A phenylalanine sits on a helix near the N terminus of the target, a DUF86 domain-containing protein from Nitrososphaerota, with tyrosines and aspartates along the following turns. The binder is a nanobody (VHH).

Target sequence: MVNKDVDILFALYDIYDRNRDSILWFLEEFSANSYEEYKQKYHGVSKDRSHFIRVCGFFELSGTLIKRRLIHSDIYFDVFNPNPFWQKAKPIVDGMRHTRPYIYENFELLNEIKLKWSRKRTKNKK

Starting nanobody: QVQLVESGGGLVQPGGSLRLSCVASGFTFSSGIPTVMGWFRQAPGKEREGLSRIIVGGGGATSYSDSVKGRFTISRDNAKNTVYLQMNSLKPEDTAVYYCARMRGTSFNAASADYWGQGTQVTVSS

Predicted structure:
Amino acid sequence: MVNKDVDILFALYDIYDRNRDSILWFLEEFSANSYEEYKQKYHGVSKDRSHFIRVCGFFELSGTLIKRRLIHSDIYFDVFNPNPFWQKAKPIVDGMRHTRPYIYENFELLNEIKLKWSRKRTKNKK
Amino acid sequence: QVQLVESGGGLVQPGGSLRLSCVASGFTFSSGIPTVMGWFRQAPGKEREGLSRIIVGGGGATSYSDSVKGRFTISRDNAKNTVYLQMNSLKPEDTAVYYCARMRGTSFNAASADYWGQGTQVTVSS
Repeated sequence: MVNKDVDILFALYDIYDRNRDSILWFLEEFSANSYEEYKQKYHGVSKDRSHFIRVCGFFELSGTLIKRRLIHSDIYFDVFNPNPFWQKAKPIVDGMRHTRPYIYENFELLNEIKLKWSRKRTKNKK
Repeated sequence: QVQLVESGGGLVQPGGSLRLSCVASGFTFSSGIPTVMGWFRQAPGKEREGLSRIIVGGGGATSYSDSVKGRFTISRDNAKNTVYLQMNSLKPEDTAVYYCARMRGTSFNAASADYWGQGTQVTVSS
């Protein structure tokens, strides 16, 4: 648990930090509520489209690692919170799924696992 | 704006212990954005080397260089915005200026740090 999980956690932090501009853009500037609006606002090969892809890709990777039990949920969620990102991404992803039905499925799973993890911690003090 | 202030250095005999502190200002450990803090040292005539890292703002995952693993322990107190380095079984070769750093990179490479403290001297001598 400790050695391998910690190595993976620091590797994830490095990816997150390399994408910090995309993270901040996603939280502070991204403003589309549907796939159609997303396509109109953020043209195909654009810096903004790349920001969206990098953020969703980071959490998709995270979800894969959690699903495959390559990192424990406790250590991951102590550092990273996918909820605000999934809230913003979901309407776009719903639209993308009309042609790519499995896109970002592990990002979605990660969000569901985080919600369950948060409820368990609420039952404990803190 | 970011400032890091080390303290706790001094003269100690071989086999002794010291505890270093690093008080951070200009940002908080309790933010929702994960941050890596580290301890480095620089002995006379040598390059600055990384010793340990900690992810603050969560469960406090840690990582150590081989040179100090088992002897040094990094920790934090998020309420005091402070990182610590407990140094046990000190040797004359641990004599150096010890620096606290905020990191943006993945490795124990000094180029990974974006902010440094002014340093605190540790001298291990009979």

Every structure and effect described here comes from a model's prediction and its assessment of the interface, not from measurement. Numbering runs sequentially along each chain, with no antibody scheme. Each step mutates the parent, meaning the best nanobody so far.

## Step 1: position 36

The first mutation is V to I at position 36, in CDR1. The starting design has no reliable placement on the target, so the valine's partners are unknown. The calculation disfavors the change, with no contacts to explain why, and the parent stays.

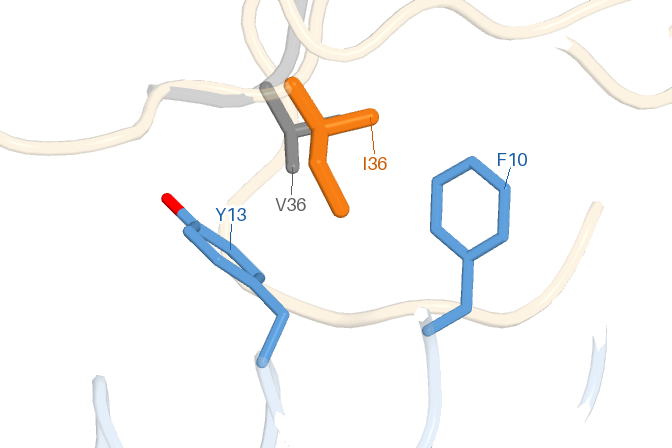
V to I at position 36, with the old side chain gray, the new one orange, and target F10 and Y13 blue. Only one of the repeated predictions is pictured each time, with dashes for its possible hydrogen bonds; the text counts only contacts that most of the models share.

## Step 2: positions 53 and 106

R to L at position 53 (CDR2) removes a charge, and T to Y at position 106 (CDR3) adds a ring. Neither old residue has assignable contacts. Predicted affinity is lower. The mutant's pose is also uncertain, leaving the cause open, and both mutations are dropped.

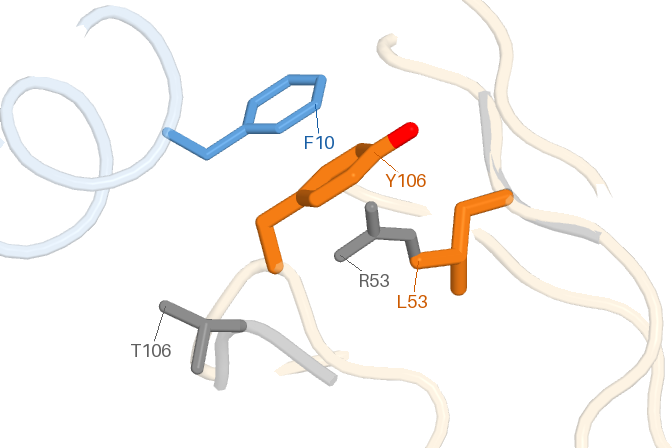
R to L at position 53 and T to Y at position 106, with target F10 and the old binder laid onto the new pose.

## Step 3: position 105

G to D at position 105 puts an acid in CDR3, replacing a glycine whose surroundings are undefined. The result is a predicted loss. Without a dependable complex, the effects of added charge and reduced flexibility cannot be separated. Glycine stays.

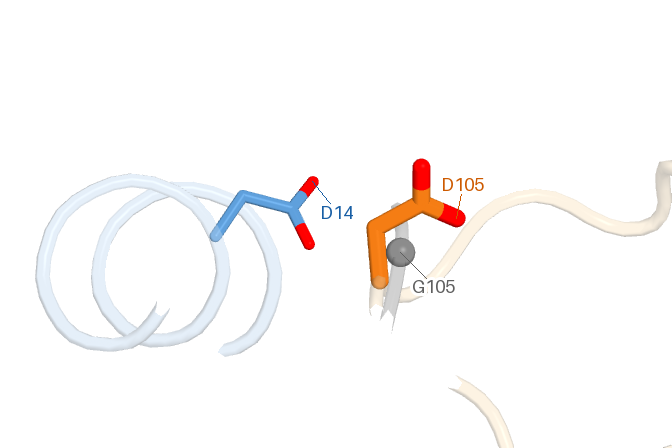
G to D at position 105, with target D14.

## Step 4: positions 36 and 58

V to I at position 36 returns, now with G to I at position 58 in CDR2. The parent's contacts are still unknown. The pair is disfavored by the calculation and discarded, and no trustworthy pose emerges to suggest a reason.

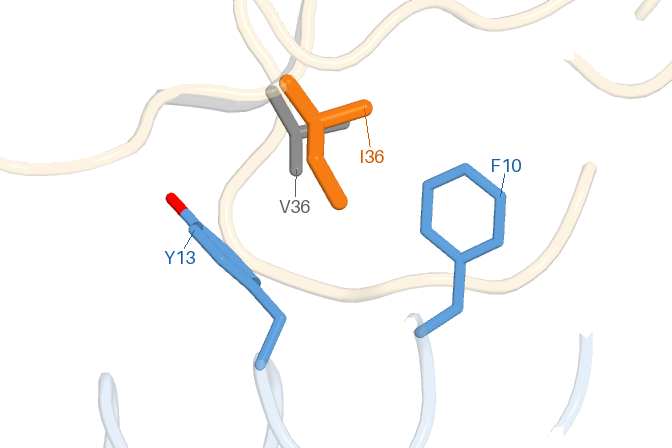
V to I at position 36, shown with target F10 and Y13.

## Step 5: positions 61 and 104

This step combines A to V at position 61 (CDR2) with R to Y at position 104 (CDR3), neither site having known partners. Predicted affinity falls. The nanobody's placement remains unresolved, neither mutation can be blamed alone, and the starting design is still the parent.

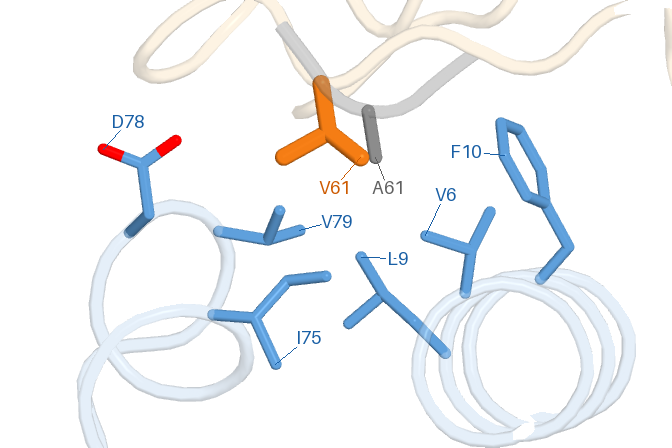
A to V at position 61, with target V6, L9, F10, I75, D78 and V79.

## Step 6: positions 28 and 61

A to V at position 61 now comes with T to S at position 28, in CDR1. What the old residues touch is again undetermined. The calculation favors this pair, and it becomes the parent.

The complex is now well enough defined to read. Binder V61 rests against target V6, L9 and I75, while binder S28 makes no consistent contact. Valine plausibly fills this hydrophobic patch better than alanine, although neither mutation is tested alone. The same valine is part of the loss in step 5, so the accompanying mutation matters.

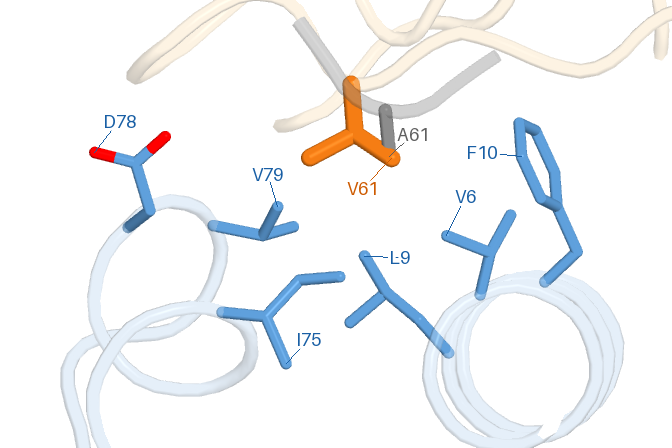
A to V at position 61, shown among target V6, L9, F10, I75, D78 and V79.

## Step 7: position 36

The mutation is V to W at position 36. In the parent, this valine lies against target F10 and Y13, with a backbone hydrogen bond to Y13. A predicted loss follows, and the pose becomes uncertain. The indole is probably too large for the space beside the two rings. Valine is retained.

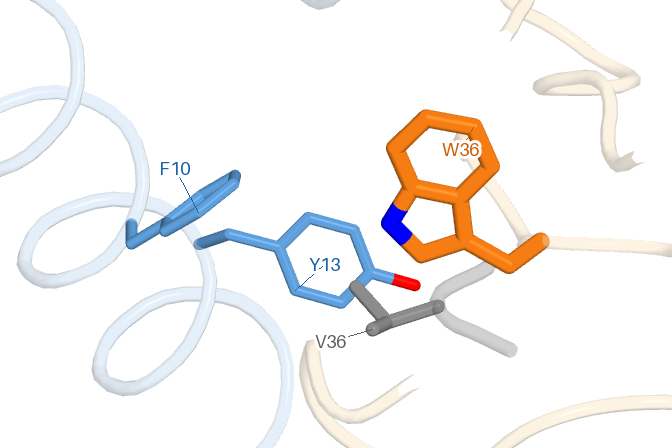
V to W at position 36, with target F10 and Y13.

## Step 8: position 105

G to R at position 105 replaces a glycine that only grazes target D14. Predicted affinity is essentially unchanged. The arginine brushes target D14 and R18, and binder T106 gains packing against target Y13. No salt bridge forms, which may be why the added charge earns nothing. The parent stands.

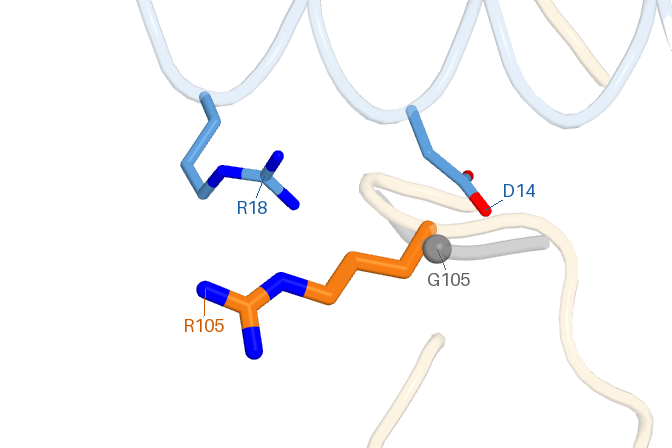
G to R at position 105, with target D14 and R18.

## Step 9: position 104

R to Y at position 104 is now made alone. The arginine lies against target D17 and forms a salt bridge with it. Tyrosine is disfavored by the calculation, and the complex loses its definition. A neutral ring cannot reproduce the charge pairing, a likely part of the cost. Arginine stays.

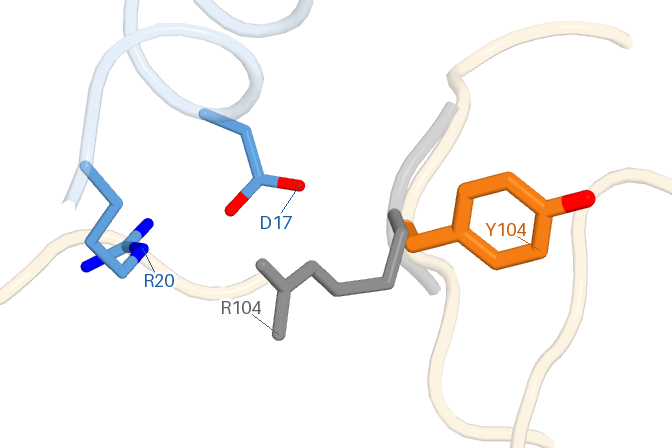
R to Y at position 104, with target D17 and R20.

## Step 10: positions 59 and 104

G to E at position 59 (CDR2) accompanies R to L at position 104. The glycine has a backbone hydrogen bond to target D78, and the arginine pairs with target D17. Predicted affinity is lower, with no reliable pose, and the parent is kept. Glutamate may be repelled by D78, and leucine offers D17 no polar partner; either could contribute.

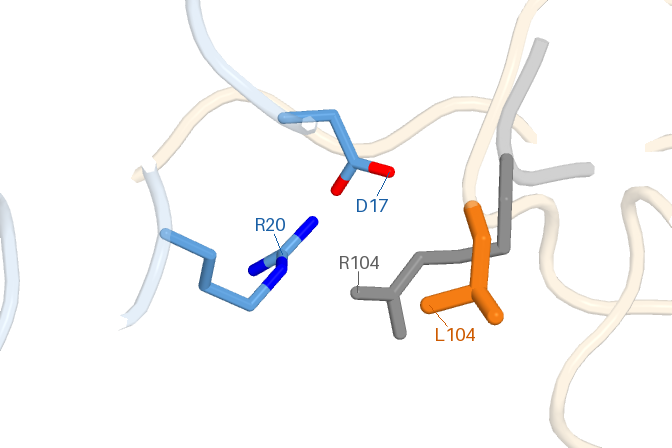
R to L at position 104, with target D17 and R20.

## Step 11: position 33

I to W at position 33 enlarges a CDR1 residue that makes only glancing contact with target R20 and L24. This is a predicted gain, and the mutant becomes the parent.

The tryptophan packs against target Y16, R20, I23 and L24 and hydrogen bonds to D17. Its broad ring seems to cover surface that isoleucine hardly reaches, while offering a polar NH. Next door, binder P34 moves its backbone hydrogen bond from target R20 to Y13 and loses contact with target F80.

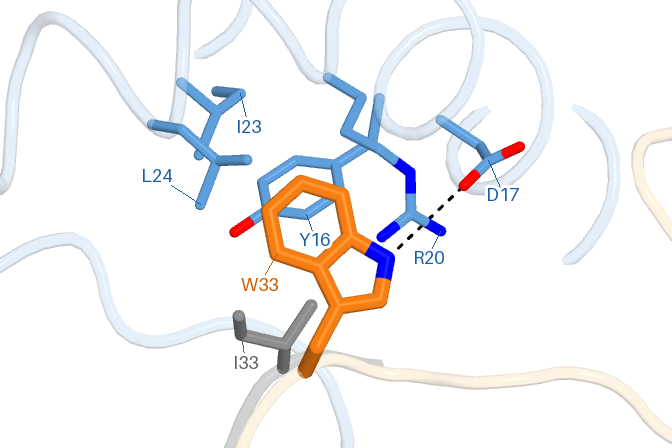
I to W at position 33, with target Y16, D17, R20, I23 and L24.

## Step 12: positions 36 and 106

V to D at position 36 is paired with T to A at position 106. The valine contacts target F10 and Y13, and the threonine contacts target F10 and D14. The predicted loss is large, and no dependable placement remains. Burying an acid against aromatic rings is probably costly, though the shorter alanine may also give up packing. Neither is kept.

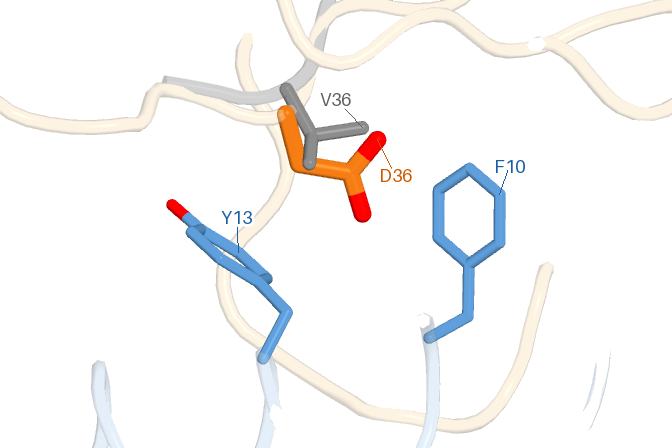
V to D at position 36, with target F10 and Y13.

## Step 13: positions 33 and 104

The mutations are W to V at position 33 and R to G at position 104. The tryptophan covers target Y16, R20, I23 and L24, and both old residues make polar contacts with target D17. The calculation strongly disfavors the pair and cannot settle on a pose. Shrinking both side chains presumably strips away packing and both partners of D17 at once. The parent is unchanged.

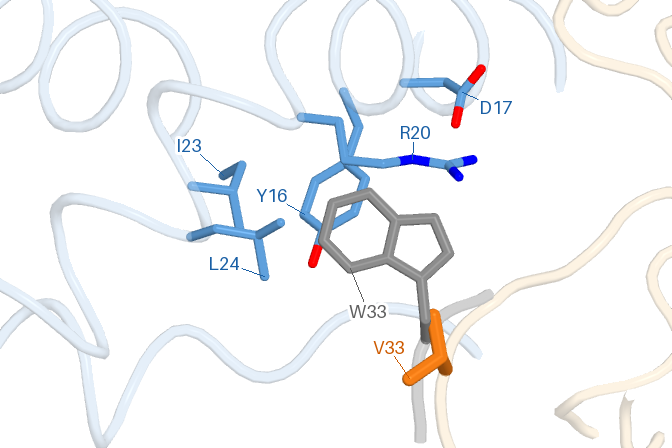
W to V at position 33, with target Y16, D17, R20, I23 and L24.

## Step 14: positions 61 and 104

V to Y at position 61 comes with R to N at position 104. The valine sits on target V6, L9 and I75, and the arginine bridges to target D17. Predicted affinity holds about level, so the parent stays.

Binder Y61 keeps the hydrophobic contacts and adds packing and a hydrogen bond with target D78, while binder N104 only skims target D14 and D17. Elsewhere, binder T106 gains contact with target Y13, and binder G59 loses its bond to D78. The new contacts may offset the missing salt bridge, but this step cannot separate the effects.

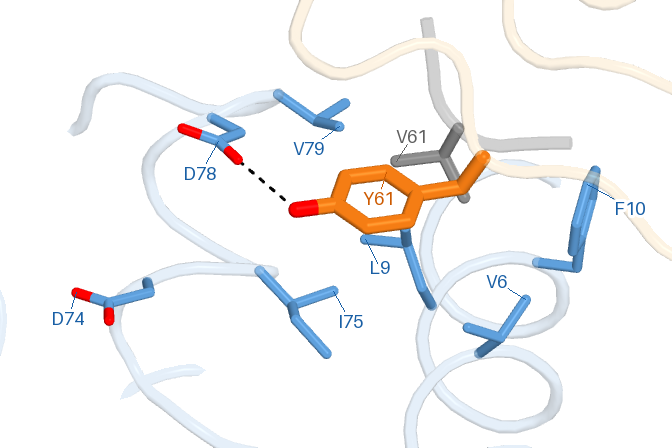
V to Y at position 61, with target V6, L9, F10, D74, I75, D78 and V79.

## Step 15: positions 57 and 106

G to Q at position 57 (CDR2) is combined with T to S at position 106. The glycine has no lasting target contact, and the threonine leans on target F10 and D14. Predicted affinity is much higher, and both mutations pass into the parent.

Binder Q57 reaches target V79. Binder S106 still packs against target F10, hydrogen bonds to its backbone, and makes both side-chain and backbone hydrogen bonds with target D14. Without threonine's methyl group, the hydroxyl may sit better against the helix, though the credit cannot be divided between the mutations.

Other contacts shift too. Binder P34 regains target F80, binder M103 replaces P34 as a backbone hydrogen-bond partner of target Y13, and binder G59 loses its bond to target D78. Binder R104 now lies near the like charge of target R20.

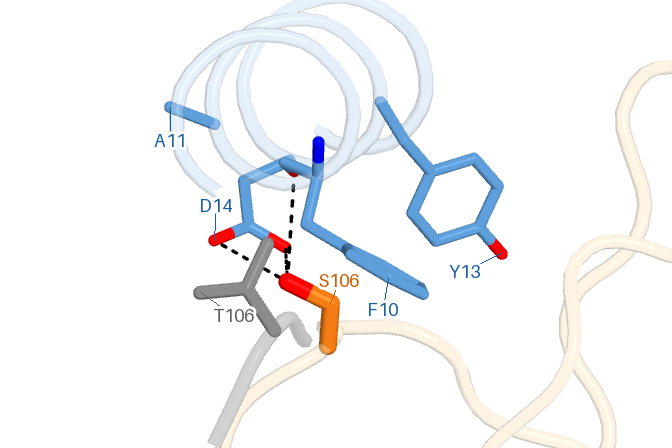
T to S at position 106, with target F10, A11, Y13 and D14.

## Step 16: position 104

R to F at position 104 replaces an arginine that pairs with target D17 while lying close to target R20. A large predicted loss results, and arginine is kept. Phenylalanine makes only faint contact with target Y13, D14 and D17, and binder S106 loses its hydrogen bonds to D14. The salt bridge appears to outweigh any repulsion from R20, and may help hold CDR3 in position.

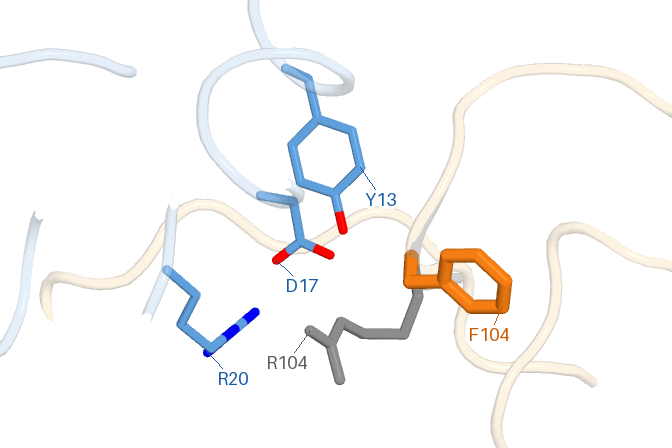
R to F at position 104, with target Y13, D17 and R20.

## Step 17: positions 104 and 106

R to Q at position 104 and S to R at position 106 move the positive charge along CDR3. In the parent, the arginine pairs with target D17 and the serine bonds to target F10 and D14. The combination is heavily disfavored by the calculation and dropped.

Binder Q104 merely grazes target Y13, D14, D17 and R18, and binder R106 rests on D14 without a salt bridge. Losing the charge pair and the serine's hydrogen bonds together is the likely cause.

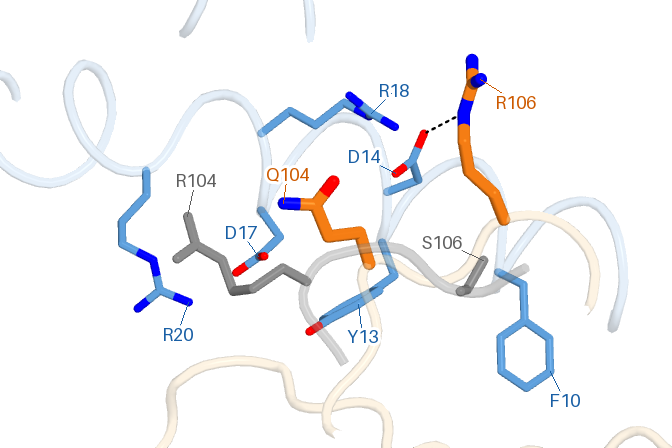
R to Q at position 104 and S to R at position 106, with target F10, Y13, D14, D17, R18 and R20.

## Step 18: positions 36 and 62

V to Y at position 36 is made with T to D at position 62, in CDR2. The valine packs against target F10 and Y13, and the threonine lightly touches target V6 and F10. Predicted affinity is far lower, and the parent stays.

Binder Y36 meets the same two rings, and binder D62 just brushes V6. Binder Q57 loses target V79, however, and binder S106 gives up its packing and hydrogen bond with target F10, leaning on D14 instead. The bulkier tyrosine may push the loops out of position, though the new acid could share the blame.

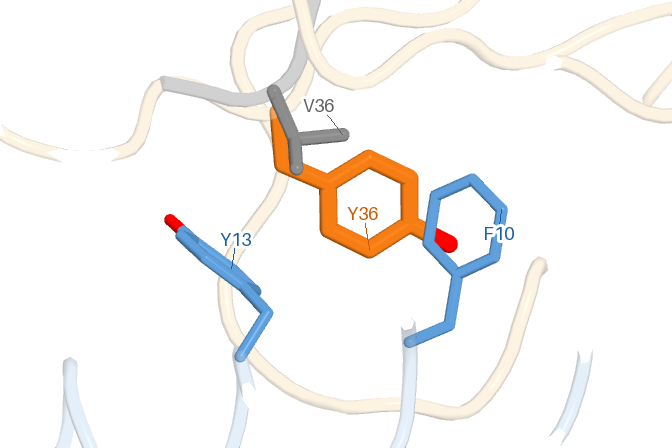
V to Y at position 36, with target F10 and Y13.

## The resulting design

The best design is the one from step 15, a large predicted gain over the start. It carries T to S at position 28, I to W at position 33, G to Q at position 57, A to V at position 61 and T to S at position 106, and its interface is modelled with confidence.

Final nanobody: QVQLVESGGGLVQPGGSLRLSCVASGFSFSSGWPTVMGWFRQAPGKEREGLSRIIVQGGGVTSYSDSVKGRFTISRDNAKNTVYLQMNSLKPEDTAVYYCARMRGSSFNAASADYWGQGTQVTVSS

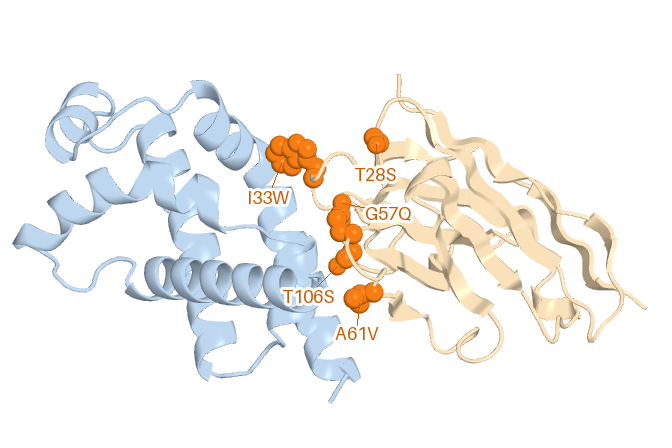
The whole final complex, with the target pale blue, the binder pale orange and the side chains that differ from the start as orange spheres.

## What this target wants

The predictions favor close hydrophobic packing around target F10 and Y13. Binder V36 touches both rings, supported by binder R53 and I55 on F10 and by binder P34 and a backbone hydrogen bond from M103 on Y13. Position 36 appears to need a compact, nonpolar side chain, since every design with a larger or acidic residue there is disfavored.

On one flank, the calculation prefers a large aromatic at binder position 33, spanning target Y16, R20, I23 and L24. On the other, binder V61 covers target V6 and L9, and binder Q57 meets target V79. Both enter in paired mutations, so their individual worth is less certain, and position 61 may also accept tyrosine.

For the target's acids, the predictions favor arginine at binder position 104, paired with D17, and a small hydroxyl side chain at position 106, bonded to D14 and the F10 backbone. Positive charge nearby is no substitute: arginine is neutral at position 105 and part of a large loss at 106. The calculations argue against crowding or charging position 36, shrinking position 33, and putting aromatic or nonpolar residues at 104, where the only replacement to break even is asparagine accompanied by tyrosine at 61.